Designing a minibinder against a fungal ribosomal protein/NADH dehydrogenase domain

The target was a ribosomal protein/NADH dehydrogenase domain-containing protein from Dikarya, or possibly one domain of it. Its site comprised helices bearing hydrophobic and basic side chains, an exposed strand and neighboring loops.

Target sequence: MSSRPAAMFKNLPASRILKQIERLNLIAGTPENAFKFQPNVKSIELFLLKAPVQGPHIGLKRFWRQNLPTLQFHNPDVDFIMTRIKVEDKADLKKVPARVVISGEGESKVLNCLEKSQQQILNELVELTGATSIPIEEIPIISKPDSH

The starting design was a 70-residue minibinder with three helices and a C-terminal strand that paired with the target's strand.

Starting sequence: EEVEEEILELFNYLESQVSKRKAINLFRVLAFEIAILIDDDEDYEYDEYDEYLISLLELFGRYGFRIIDV

Co-folded model of the target and the binder:
Amino acid sequence: MSSRPAAMFKNLPASRILKQIERLNLIAGTPENAFKFQPNVKSIELFLLKAPVQGPHIGLKRFWRQNLPTLQFHNPDVDFIMTRIKVEDKADLKKVPARVVISGEGESKVLNCLEKSQQQILNELVELTGATSIPIEEIPIISKPDSH
Amino acid sequence: EEVEEEILELFNYLESQVSKRKAINLFRVLAFEIAILIDDDEDYEYDEYDEYLISLLELFGRYGFRIIDV
């Protein structure tokens, strides 16, 4: 039996498979950005500005673009809801909420994200919910196809 | 132009690397992320592969990932 380098996929070009594997590994994350919420967390609802993103809303935009997919992957039983708010007048940007609402068994918790960086938002969400980091051995690593 | 077969091959590869449950979940999250990017970023360039991947979200279920525009 012989193996084929990078071309083991007869219908998928090698460049596309490598791109998708990179995306999948970013979703799987690292212990620094992959967390498991406590069982009492049932939903996480984001209230955020629909594009274009400016000033005080940039942190939450980056959070849902860069951090949320990893959280979704490791928390398949949690309901993630994104409520996007459109603004026609840029002067009203500060009036648009940027918040995360955590709900479940017990009192709902609210995290104000306005004017915070994505790292601040992640850190505060983890602290507020008591989420635990995913150990490195529990984070899947998708290997590139064998080239030799 | 057999995009469906390309995606099946990727999924089968994922199953060889991780459990079936994790492979399904990774795939759903990837497709959902791309769907949001296409909708949210007017300058985001996507191709037939991305479009087909997103179309599968209706088959694999979207529960737990919802978007509400107001």

All structures and binding outcomes described here were computed, and none was measured in an experiment.

The first variant combined E33→D and Y49→F, and was predicted to bind better than the starting design. In the binder's second helix, E33 had only grazed the target, whereas the shorter aspartate formed a salt bridge with target R65. In the third helix, F49 kept the tyrosine's contacts with target R16 and Q20 and added L12, a suitable neighbor for a ring without a hydroxyl. Either substitution could have been responsible, and both were carried forward.

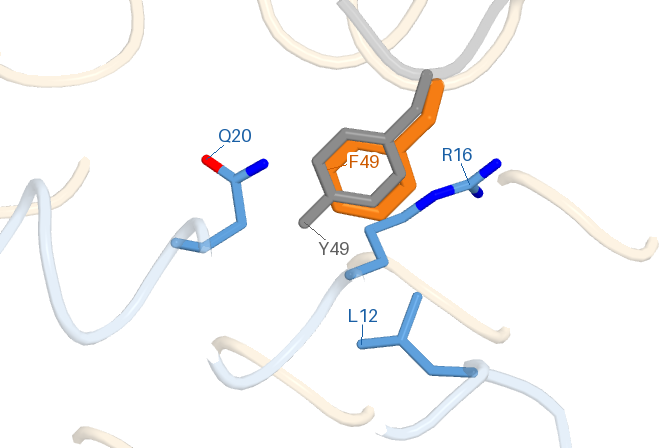
Y49→F beside target L12, R16 and Q20, with the old side chain gray, the new one orange and the target's residues blue. In every panel, a dashed line is a polar contact in that particular model; the description keeps to bonds found in a majority of the models.

Versus the best design so far, I36→S was expected to bind better. In the second helix, the isoleucine had rested against target W64, while serine hydrogen-bonded to target R65. Binder D33 also gained a backbone hydrogen bond to R65, and binder D40 a salt bridge with target R84. A small polar residue may have let this acidic stretch settle against its basic partners. The substitution was kept.

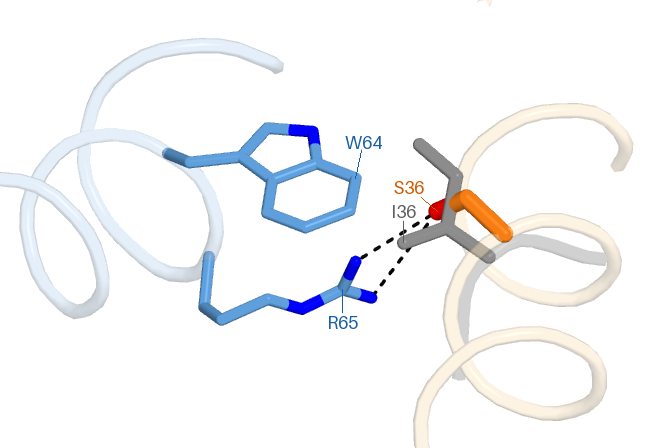
I36→S beside target W64 and R65.

In the predictions, E5→A with K22→E appeared neutral, and neither was kept. Position 5, in the binder's first helix, had no steady contact before or after. Position 22, in the second, only brushed target F73 and a nearby loop, which may explain why reversing its charge mattered little.

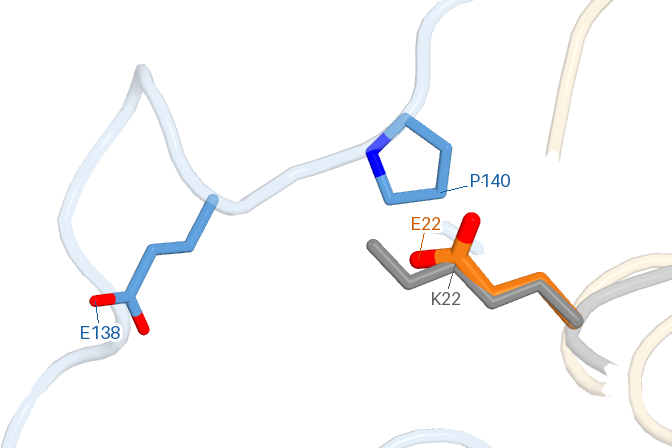
K22→E near target E138 and P140.

The I68→V variant was compared with the best design so far, and its predicted binding was equivalent. Shortening this strand residue lost a contact with target I81 but preserved the backbone hydrogen bonds to target M82 and R84, suggesting that the pairing mattered more. Isoleucine stayed.

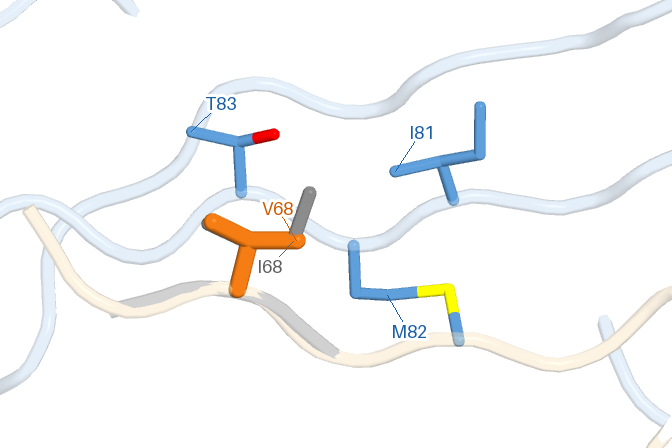
I68→V beside target I81, M82 and T83.

Against the same design, E6→A with D40→N was predicted to bind far worse and was dropped. In the first helix, alanine touched target N11 and L12 but gave up the salt bridge to R16. In the second, asparagine stayed against target W64 but lost the bridges to K61 and R84. Removing acids from a basic surface was the likely cost, though the share of each was unresolved.

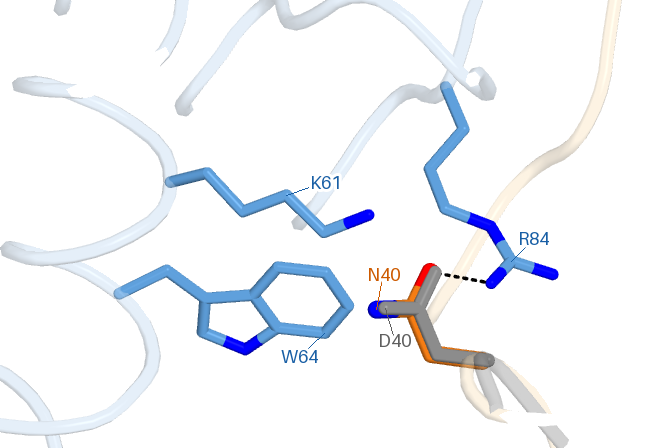
D40→N beside target K61, W64 and R84.

E5→V appeared to leave computed binding unchanged and was not adopted. Neither side chain held a steady target contact, so the hydrophobic valine presumably had nothing to bury itself against.

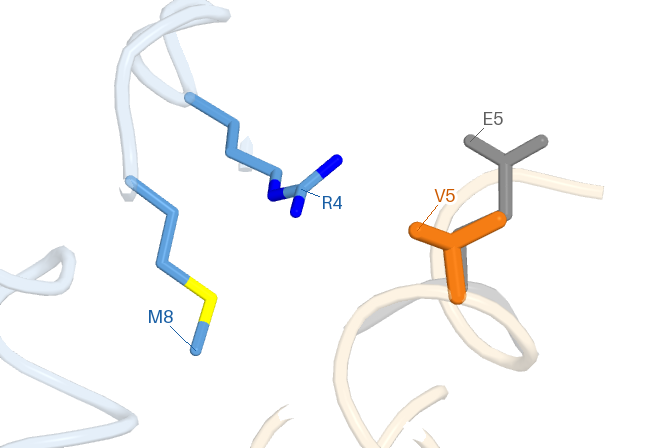
E5→V with target R4 and M8.

The R66→W variant was judged equivalent in predicted binding, so arginine remained. Tryptophan lost the salt bridge to target D79 but kept the contact with I81 and the backbone hydrogen bonds to F80 and M82. Again, the binder's strand seemed to tolerate a new side chain while its pairing held.

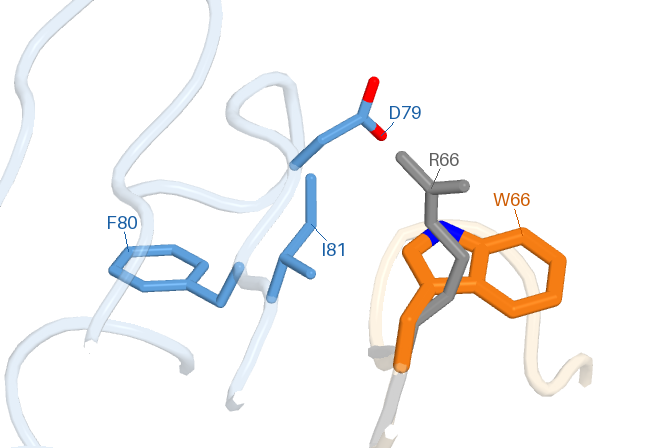
R66→W beside target D79, F80 and I81.

Versus the best design so far, V18→L with L37→F was expected to bind worse. Leucine, in the loop after the first helix, made fuller contact with target P140, and phenylalanine, in the second helix, lay against target R65 as its predecessor had. The contacts did not explain the decline, and both substitutions were discarded.

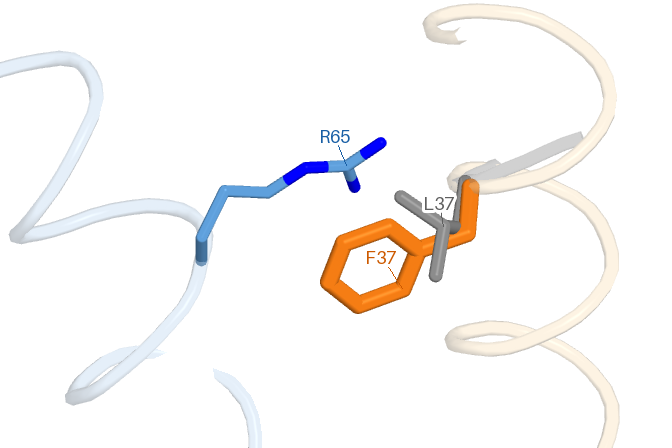
L37→F beside target R65.

D40→A with F65→Y appeared to compromise predicted binding and was set aside. On the binder's strand, tyrosine kept its contact with target Q72, reached M82 and hydrogen-bonded to W64. Alanine, however, lost the salt bridges to target K61 and R84. Both variants that removed this charge had fared poorly, pointing to binder D40 without isolating it.

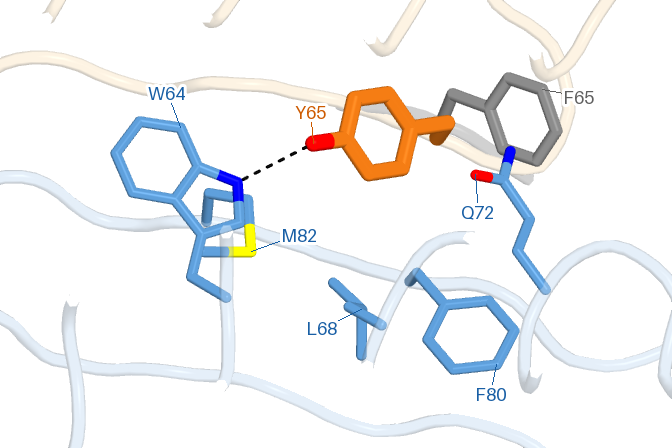
F65→Y among target W64, L68, Q72, F80 and M82.

The V29→W variant was judged far worse in predicted binding and was rejected. In the second helix, valine had nestled among target I27, P69, Q72 and F73. With tryptophan, the binder could not be placed reliably, so there were no new contacts to interpret. The large ring probably did not fit.

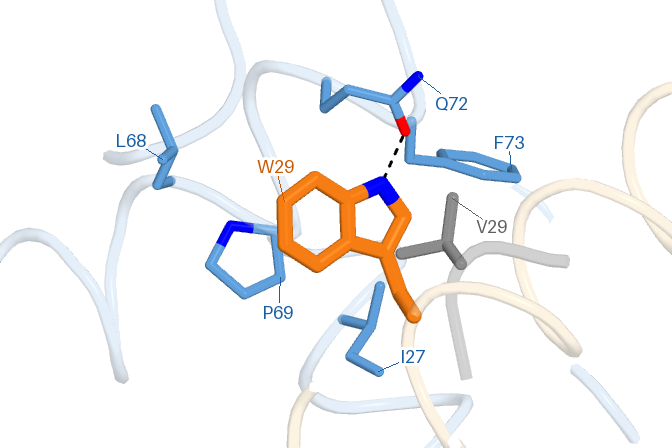
V29→W with target I27, L68, P69, Q72 and F73.

Compared with the best design so far, S36→W with G64→R was predicted to bind worse, and neither was retained. Tryptophan touched target W64 and M82, but the hydrogen bonds from binder S36 and D33 to target R65 vanished, consistent with serine's earlier advantage over isoleucine. In the loop before the strand, arginine kept glycine's backbone bond to target F80 and added a hydrogen bond to the D77 backbone and a salt bridge to D79. Binder R66 lost its own bridge to that aspartate, so the gain may have been only an exchange.

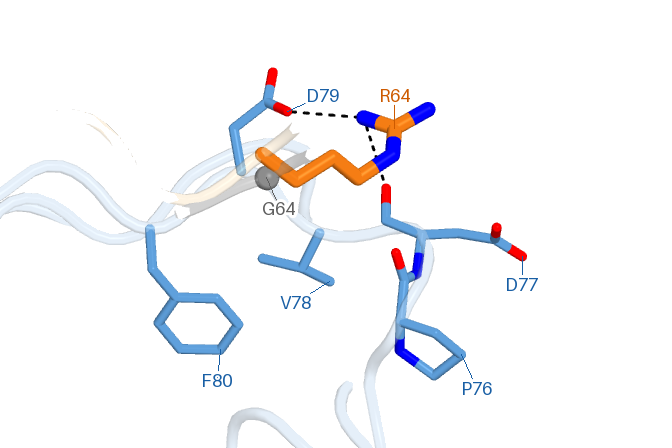
G64→R beside target residues P76 through F80.

In the predictions, E5→N with V18→D appeared to compromise binding severely, and the pair was dropped. Binder position 5 still had no steady partner. Aspartate lost valine's light touch on target P140, and binder Y13 lost its packing against target I21, I142 and S143. Since position 5 had tolerated other substitutions, a charge at 18 disturbing this largely hydrophobic patch was the likelier cause.

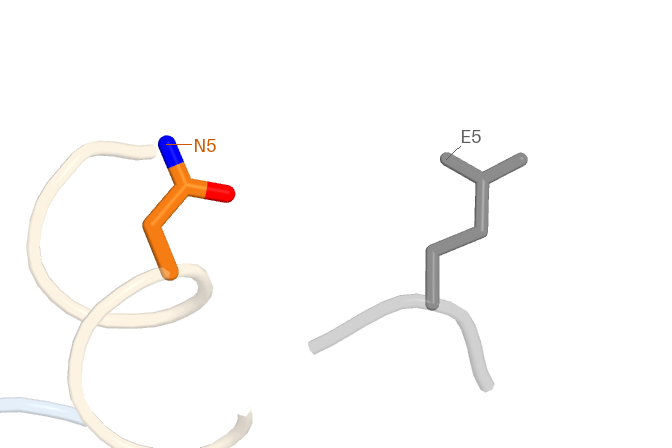
E5→N, with the old binder laid onto the new pose and no target residue close enough to draw.

The variant carrying K22→M and D39→F was judged worse in computed binding and was not kept. Methionine settled against target F73 and P140. Farther along the second helix, phenylalanine exchanged a salt bridge with target R84 for a backbone hydrogen bond. Binder E6 also lost its bridge to target R16, and binder L26 and L30 lost contact with target I27. These losses may have outweighed the new packing.

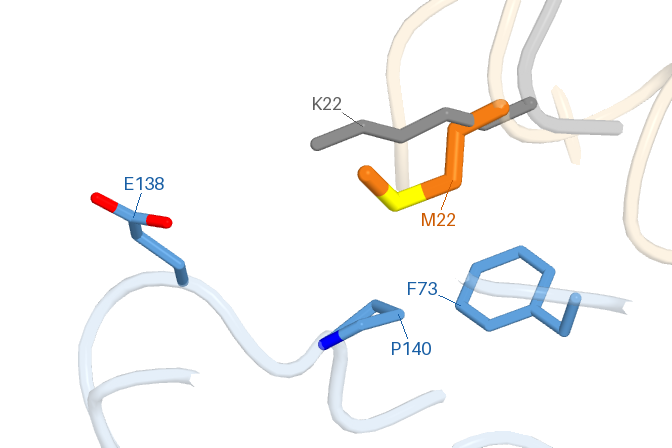
K22→M beside target F73, E138 and P140.

Versus the best design so far, N25→Q with G64→N was expected to bind better. In the second helix, the longer glutamine kept its packing and hydrogen bond with target F73 and also reached P76. Binder N64 preserved the backbone bond to target F80, lay against V78 and D79, and hydrogen-bonded to the backbones of P76 and V78. Neutral amides suit the exposed backbone of such a loop, although neither substitution was tested alone. Both were carried forward.

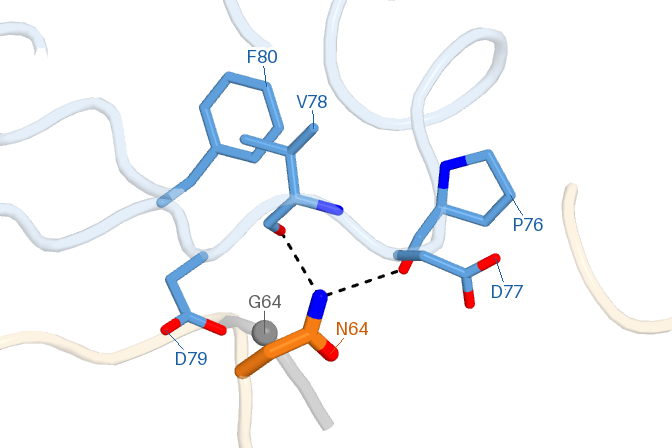
G64→N beside target residues P76 through F80.

V29→T appeared to weaken predicted binding relative to that updated design, so valine stayed. Threonine retained contact with target I27 and P69 but lost Q72 and F73. Because the two side chains are similar in size, the likely problem was a hydroxyl in a mostly hydrophobic pocket.

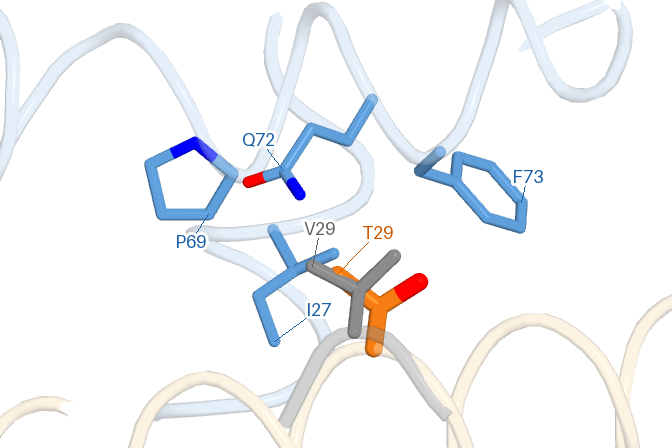
V29→T among target I27, P69, Q72 and F73.

The variant combining E5→R and V29→T was judged worse in predicted binding and was discarded. Binder E5 had hydrogen-bonded to target N11 in the best design so far, whereas arginine only skimmed it, and binder E9 lost a hydrogen bond to the same residue. Threonine held target I27, P69 and F73 but again lost Q72. V29→T had been unfavorable alone, so the arginine's contribution was unclear.

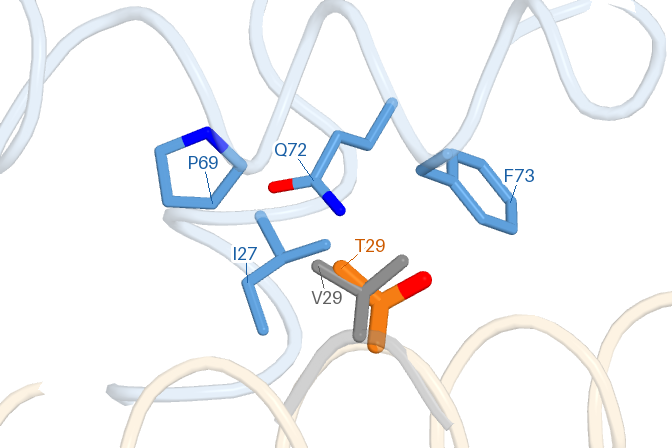
V29→T in the variant also carrying E5→R, among target I27, P69, Q72 and F73.

The best design overall carried N25→Q, E33→D, I36→S, Y49→F and G64→N. It was predicted to bind far better than the starting design, with a confidently modelled interface.

Final sequence: EEVEEEILELFNYLESQVSKRKAIQLFRVLAFDIASLIDDDEDYEYDEFDEYLISLLELFGRYNFRIIDV

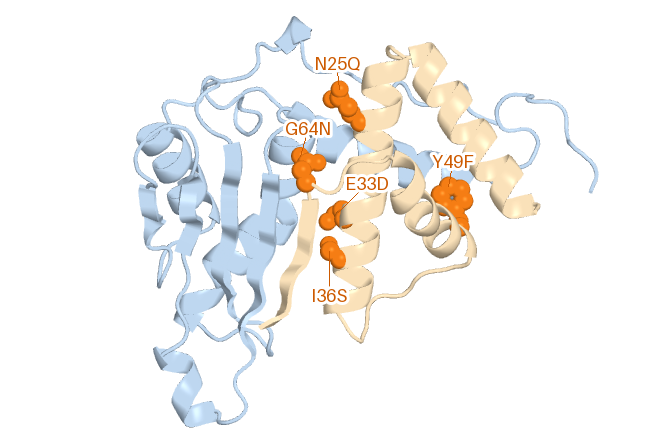
The final complex, with the target pale blue, the binder pale orange and the side chains that differ from the start as orange spheres.

Taken together, the predictions favored a compact hydrophobic residue at binder position 29, where valine outperformed both a bulky and a polar replacement. Binder Y13, L14, L26, L30 and F49 supplied further packing against the target's helices and loops. The basic surface appeared to want acids at binder positions 6, 33, 39 and 40, facing target R16, R65, R84 and K61, and a small hydrogen-bonding residue at binder position 36. Neutral amides at 25 and 64 suited the region around target P76. The evidence for the acids and amides came from paired substitutions, so their individual roles remained inferences.

The binder's strand seemed to rely mainly on backbone pairing with target F80 through K86, leaving some freedom at binder positions 66 and 68, as there was at the peripheral positions 5 and 22. The predictions argued against bulk or polarity at 29 and, less directly, against a large hydrophobic residue at 36, an acid at 18, or removing the acids that faced the target's basic side chains.